An exposed protein surface that mixes aromatic, aliphatic and charged side chains poses a double problem: a binder must shield the nonpolar groups from water while supplying partners for the polar groups it buries. The site considered here, formed by strands and loops of a JmjC domain-containing protein from Bacillales, is such a surface, and the binder is a nanobody of 117 residues.

The target sequence is: MIAINDFMELVRQTNALTNKENEEDLCQLVKNYANLEQVMDWLNGLVECNNEEQTLKLASLMELHPLGFEKYVIWNDNFDGPRMRLHYWPENKWPFESIHDHRFNFCSTILCGSYTHETYNVKQGNGNHVELELTGSTLMKKGDVYYFPAGMFHRVLPSDEMTLSLIIRSEAILPYSRVVDPSTKILRNAFGAKNKFIERISNLTQQLSKTKSGLISGGGN

The starting nanobody is: QLQLVESGGGLVQAGGSLRLSCTASGSWRKMGWFRQGPGKEREFVAYITGKRGSTYYADSVKGRFTISRDNAKNTLYLQMNSLKSEDTAVYYCAARIEVNGLPREVWGKGTRVTVSS

Folding the sequences together gives this model.
Amino acid sequence: MIAINDFMELVRQTNALTNKENEEDLCQLVKNYANLEQVMDWLNGLVECNNEEQTLKLASLMELHPLGFEKYVIWNDNFDGPRMRLHYWPENKWPFESIHDHRFNFCSTILCGSYTHETYNVKQGNGNHVELELTGSTLMKKGDVYYFPAGMFHRVLPSDEMTLSLIIRSEAILPYSRVVDPSTKILRNAFGAKNKFIERISNLTQQLSKTKSGLISGGGN
Amino acid sequence: QLQLVESGGGLVQAGGSLRLSCTASGSWRKMGWFRQGPGKEREFVAYITGKRGSTYYADSVKGRFTISRDNAKNTLYLQMNSLKSEDTAVYYCAARIEVNGLPREVWGKGTRVTVSS
């Protein structure tokens, strides 16, 4: 067993989160240390932690999707740096999985269950419509480890089994992520909570402006 | 290549009923319905498994919607009862299939359901 801070120091020493040329070193560390038993030990440490400020910060990053996966950040530094996350897919769920990239590089391992990892080329078409090309499809099982760079498109198709994965990501090195709906093939930009808040406020002001202007429908017979 | 063709969308009053259909051109592991309301993300509605016929529903539709299938026609149905304005969306049929031992998802083009008050 290794303490989570000591493990993350080993991760930092690889330089692989910011330098993809070192990705194999990070994948080997994850393979050697980040099994289910080690992760359970880290989770027990979080439960026993008396640092209220850190616990509140990690809790603020939790995302629960009733019919999709759950995201838990279980380690971060004190600023917008690297993070360690758990992704959990409950048994017998069918979440909607867009084809997307990330603002960060990451290394991922399957702790239990399985999913299929799909990779895509995305080519700009007319406006926001894109062409999708499936470039890879790999069944990932317990103990499998992979590295994935920022800006590359992928998605996962979880199995019907309960599936848990661990993700170690870099700081954001791109300004936003991109999301493609696999059926309509419409590309959109996706922003974190701050930018999502701004978008919603902008929509509200537009609705209020329409109400204030009192537009009267003309004689469009 | 598996093809999915939805039908049955339309305009209906709140409290009314509507039945969606989706015909598949081949074999599938599970099939289901997703929906996307105005300004919302696409969300799961219901699915049925191909082998056992087990059914699963989103909490928001449980008790109001019923998913079923006709194996002879390879057609999936979604019976939507007690419709609410919140049910207004484009409804997409989806299938999980197996190609060379790996799962794939196939999507229909969608059918629009509008629930008026």

Numbering is sequential along each chain and follows no antibody scheme. All structures are predictions, and effects on binding are computed from them rather than measured. Each design makes replacements in the baseline, the best nanobody so far.

The first design is Y47R/Y56P, on either side of CDR2. Binder Y47 lies against target N92 and W94 and hydrogen-bonds to the N92 backbone, while binder Y56 also rests on N92. The pair is predicted to bind far more weakly, and no reliable complex emerges. Lost aromatic packing or a strand distorted by proline could be responsible.

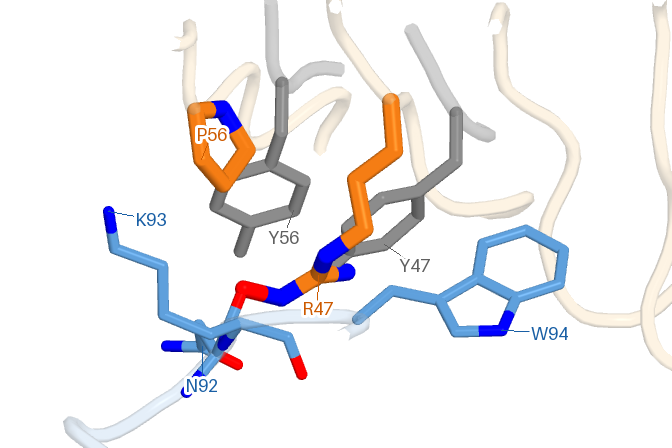
Y47R/Y56P is shown with old side chains in gray, new ones in orange, and target N92, K93 and W94 in blue. Throughout, dashed lines are the polar contacts of just the one model drawn; the description keeps to bonds found in a majority of the models.

R29L/V99R/L102P/P103Y alters CDR1 and CDR3. Binder R29 and V99 have no consistent partner, whereas L102 meets target S137 and L139, and P103 meets target T116. This design comes out far behind in the prediction. Its placement is uncertain, perhaps because moving the proline reshapes the loop that faces the target's strands.

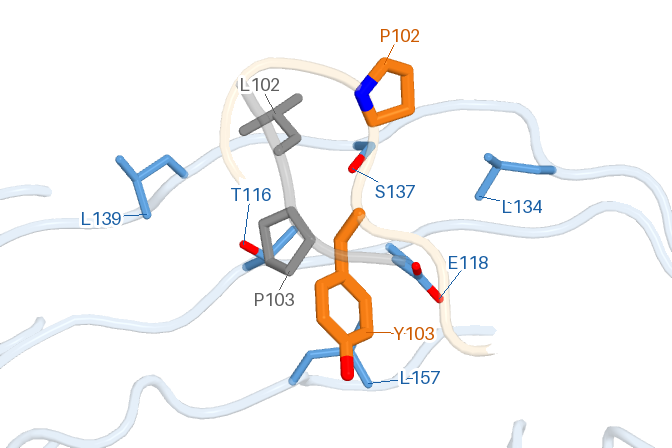
P103Y and L102P are superimposed on the baseline pose near target T116, S137 and L139.

In M31V/Y47D/R96K/L102I, the ring at 47 and the leucine at 102 change along with M31, which grazes target W94, and R96, which lies against W94 and hydrogen-bonds to the backbone of target P158. The combination is computed to be strongly unfavorable, with no well-defined binding mode. Aspartate plausibly suits an indole neighbor poorly, and lysine lacks arginine's flat guanidinium group, but neither effect is isolated.

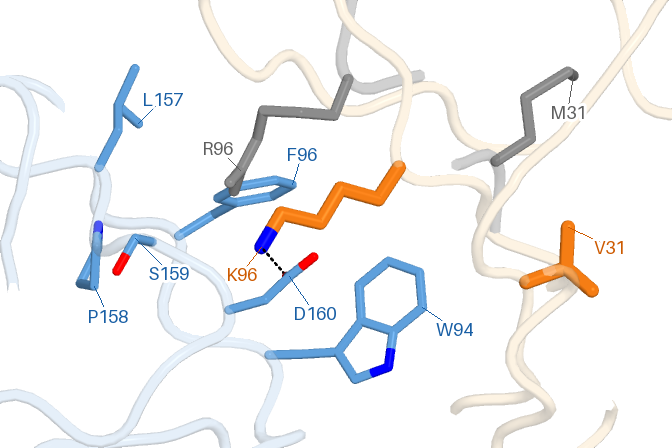
R96K and M31V appear with target W94, F96 and P158.

R104K exchanges one cation for another at a CDR3 position that contacts target L134. The nanobody is predicted to bind much more weakly and cannot be placed reliably. Since the charge is preserved, the shape or reach of arginine seems to matter in this version of the loop.

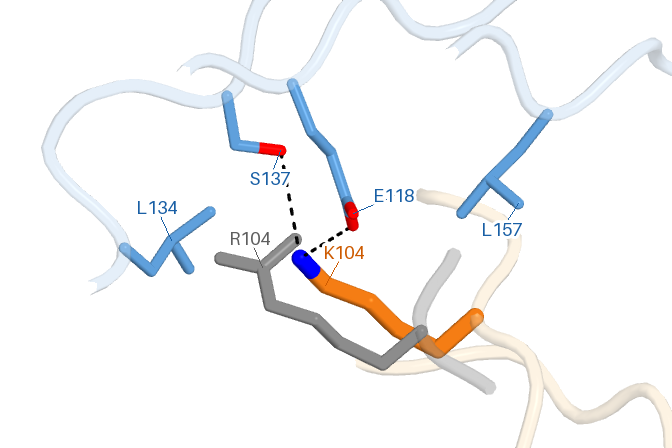
R104K is shown among target E118, L134, S137 and L157.

Y47I replaces only the tyrosine that touches target N92 and W94. The prediction puts it far behind the baseline, without a dependable pose. Isoleucine is hydrophobic but has neither a flat ring nor a hydroxyl, which suggests that nonpolar bulk alone is insufficient here.

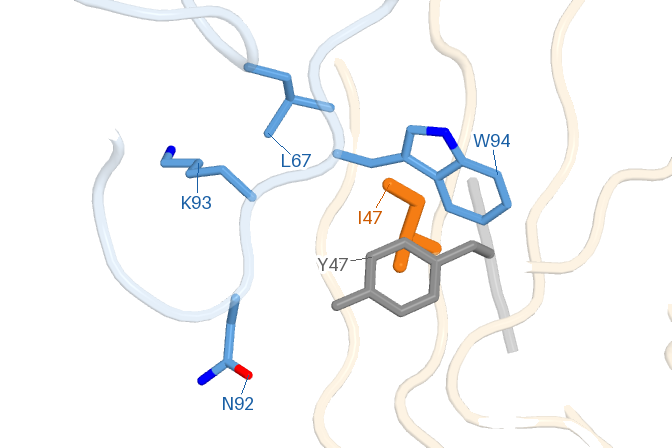
Y47I is drawn beside target L67, N92, K93 and W94.

Y56T/A95I shortens the side chain resting on target N92 and enlarges an alanine at the fringe of target W94. Together the replacements are computed to be highly unfavorable. No trustworthy complex is available to explain this, although threonine may fall short of N92 and isoleucine may crowd the base of CDR3.

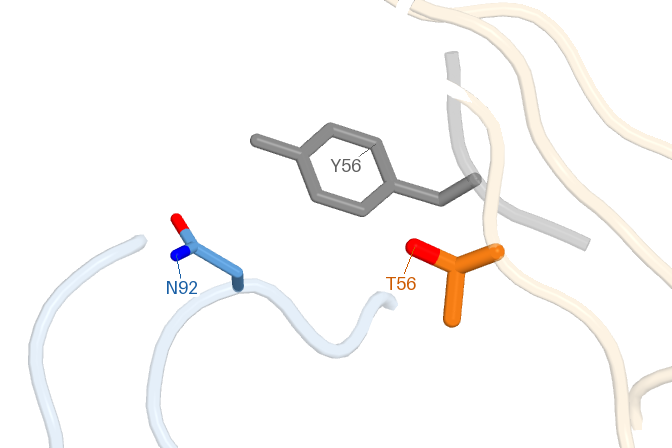
Y56T is shown next to target N92.

P103G removes the proline ring that sits against target T116. Predicted binding is much weaker, and the nanobody's position is unresolved. Glycine offers no side chain for packing and frees the backbone, so a more mobile CDR3 is a reasonable explanation.

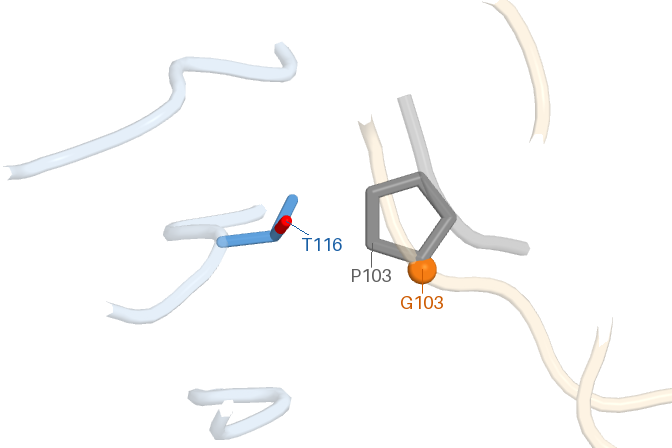
P103G is shown with target T116.

Y56F/E105T removes the hydroxyl from the tyrosine beside target N92 and replaces a glutamate with several roles. Binder E105 hydrogen-bonds to target W94, lies against W94 and L157, and forms a salt bridge with target R155. The design comes out behind in the prediction, with no credible pose. Loss of the carboxylate is a likely cause, though the hydroxyl may also contribute.

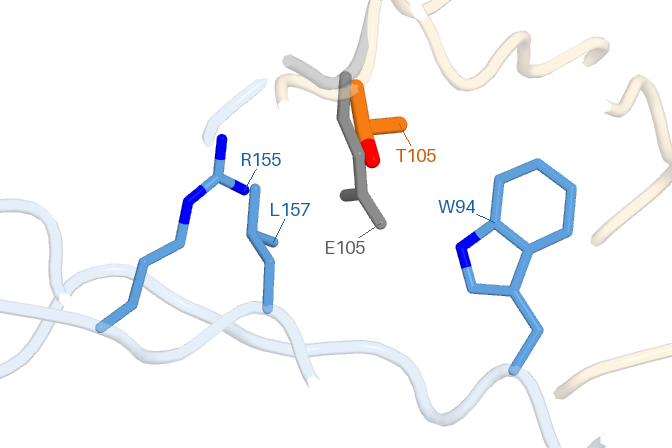
E105T is overlaid on the baseline pose with target W94, R155 and L157.

S54D introduces a negative charge in CDR2, where serine makes no lasting contact with the target. The replacement is computed to be favorable and enters the baseline. Aspartate finds no regular partner either, so direct contacts do not explain the gain.

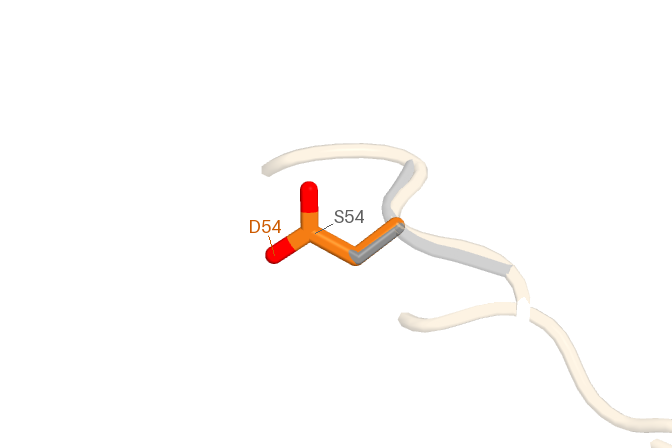
S54D is shown with no target residue near enough to be drawn.

M31L/A94L changes two binder neighbors of target W94: M31 only brushes it, and A94 sits directly against it. This variant is predicted to bind far more weakly than the S54D baseline and yields no convincing complex. Alanine may leave room for the indole that leucine would take away, although the effect of M31L cannot be separated.

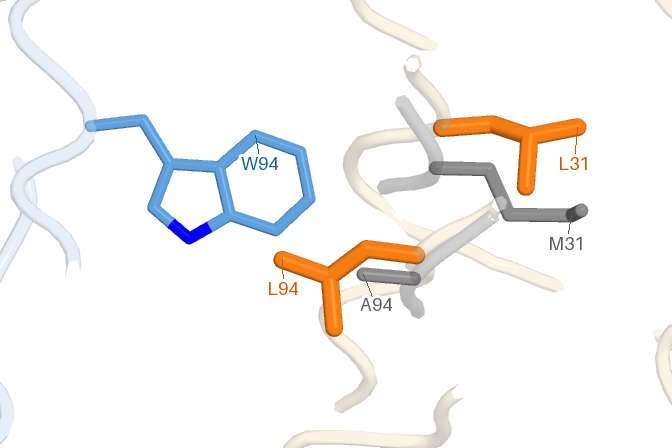
A94L and M31L are drawn with target W94.

N100K/P103V replaces an asparagine that has no stable target contact and the proline beside target T116. The pair comes out ahead in the prediction, and both are carried forward. K100 remains unpartnered, but V103 makes a backbone hydrogen bond to T116 and contacts target L157. Nearby, binder L102 gains packing against target T138 and L139, while binder R104 loses its packing against target L134. Valine has the backbone NH that proline lacks and, unlike glycine, favors an extended conformation, which may help the loop align with the target strand. A contribution from K100 remains possible.

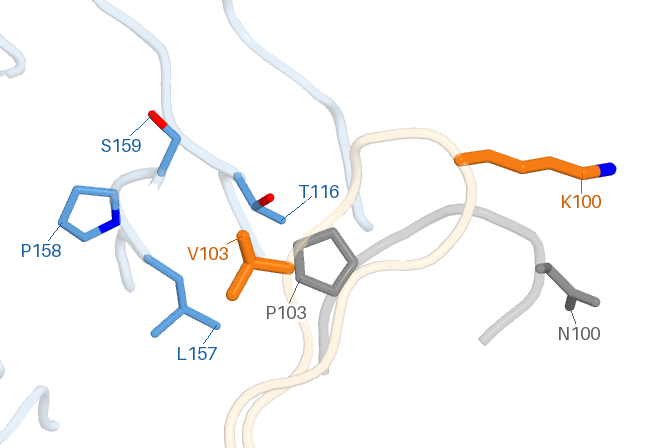
P103V and N100K appear with target T116, L157, P158 and S159.

R29L/L102R/V103Y/E105D changes the strand-facing residues 102 and 103, the glutamate paired with target R155, and R29, which in this baseline forms a salt bridge with target D160. The set is computed to be strongly unfavorable. L29 has no regular contact, R102 rests on target S137, and Y103 only skims the surface, without the backbone bond to T116. D105 still bonds to target W94 but loses R155 and L157, suggesting that the shorter acid cannot span these partners.

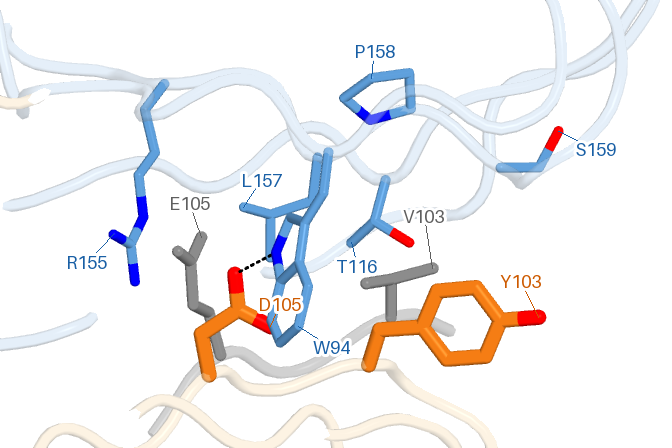
V103Y and E105D are shown with target W94, T116, R155 and L157.

R29E/L102F reverses the charge facing target D160 and puts a ring in place of the leucine on target T138 and L139. Weaker binding is predicted. F102 keeps the same partners, but the salt bridge from position 29 disappears, and binder E98 now lies close to D160. Repulsion between these carboxylates may account for the loss.

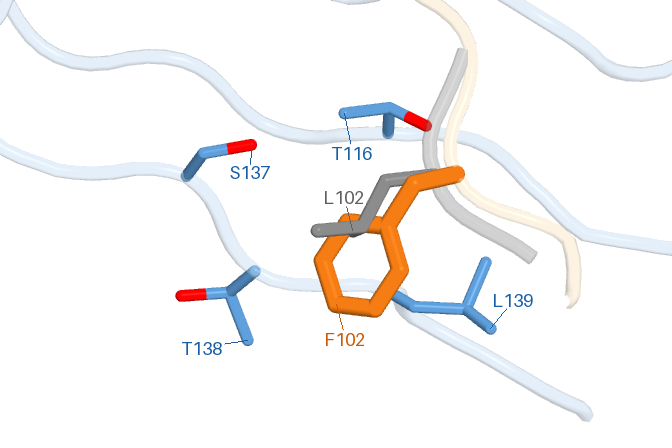
L102F is drawn beside target T116, S137, T138 and L139.

K30D/Y47H/V103R/E105W replaces K30, which lies along target W94 and pairs with target D160, together with the residues bonded to target N92, T116 and R155. It comes out far behind in the prediction, and its contacts cannot be assigned reliably. An acid facing D160 and a bulky neutral ring facing R155 would plausibly undo the charge complementarity, but no single replacement can be blamed.

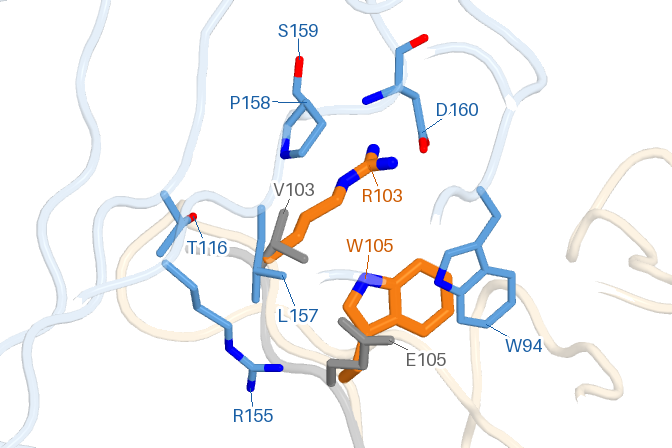
E105W and V103R are laid onto the baseline pose near target W94, T116, R155 and L157.

In R29T/G50S/L102V/R104K, the outgoing R29 pairs with target D160, G50 has no persistent contact, and L102 lies on target T138 and L139. Binder R104 by now only grazes target E118, L134 and L157. This design is predicted to bind more tightly and becomes the baseline. T29, S50 and K104 have no steady partners, and V102 touches the target only lightly, but framework Y92 of the binder gains contact with target S183 and T184. The benefit may therefore be indirect, through a small shift in orientation. R104K, unfavorable alone in the starting nanobody, is perhaps tolerated because the arginine's packing on L134 is already gone.

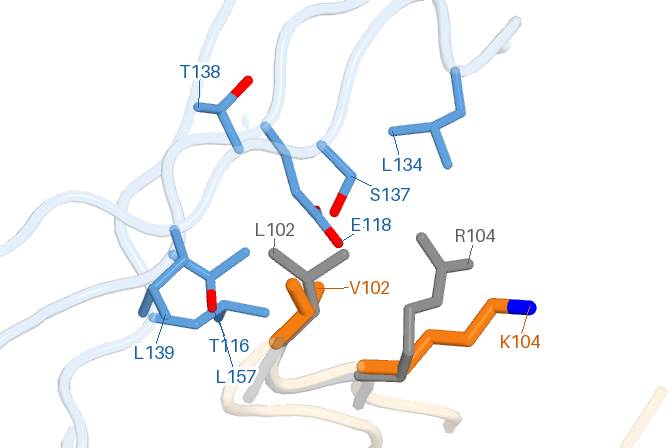
L102V and R104K appear with target T116, E118, L134, S137 and L139.

K30L/G32N removes the charge of the lysine that contacts target W94 and D160, and adds a side chain to a glycine at the edge of W94. The result is computed to be very unfavorable, with no reliable arrangement of the complex. Leucine cannot form the salt bridge, and asparagine may intrude on the space for the indole.

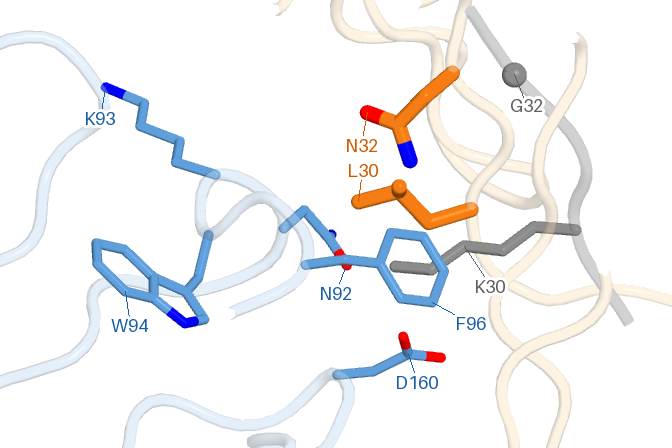
K30L and G32N are shown with target W94, F96 and D160.

The best design overall carries R29T/G50S/S54D/N100K/L102V/P103V/R104K. It comes out far ahead of the starting nanobody in the prediction, and its interface is modelled with confidence.

Its sequence is: QLQLVESGGGLVQAGGSLRLSCTASGSWTKMGWFRQGPGKEREFVAYITSKRGDTYYADSVKGRFTISRDNAKNTLYLQMNSLKSEDTAVYYCAARIEVKGVVKEVWGKGTRVTVSS

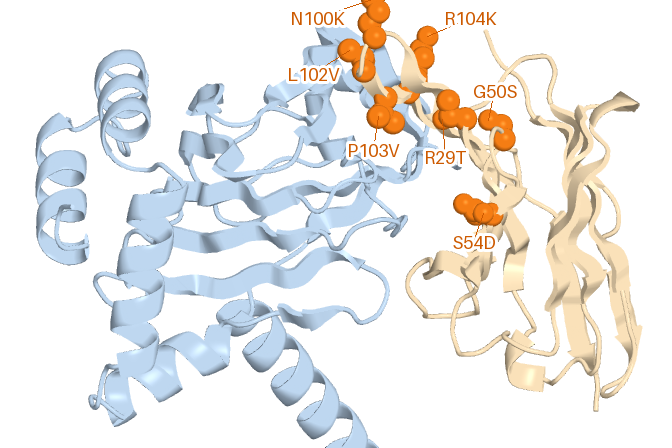
The final complex is shown with the target in pale blue, the binder in pale orange, and side chains that differ from the start as orange spheres.

The predictions favor a binder that surrounds target W94. Aromatic F34, F44 and Y47, the long side chains of K30 and R96, and the small A94 line that enclosure, with Y47 and R96 also bonding to the target backbone and Y56 resting on target N92. Around it, charges are matched: binder K30 with target D160, binder R42 with target D181, and binder E105 with target R155, where the full length of glutamate appears useful. Binder F34, R42 and W107 cover target F96, and binder W107 and Y92 meet the target loop from P182 to T184. Along the strands, the favored CDR3 has valine at 103, bonded through its backbone to target T116, while positions 29, 102 and 104 can change in a suitable context.

The predictions disfavor isoleucine in place of Y47 and glycine at 103. On the weaker evidence of combined replacements, they also argue against large side chains at 103, added bulk at binder positions 32, 94 and 95, further acids near target D160, and the loss of binder K30, Y56 or E105.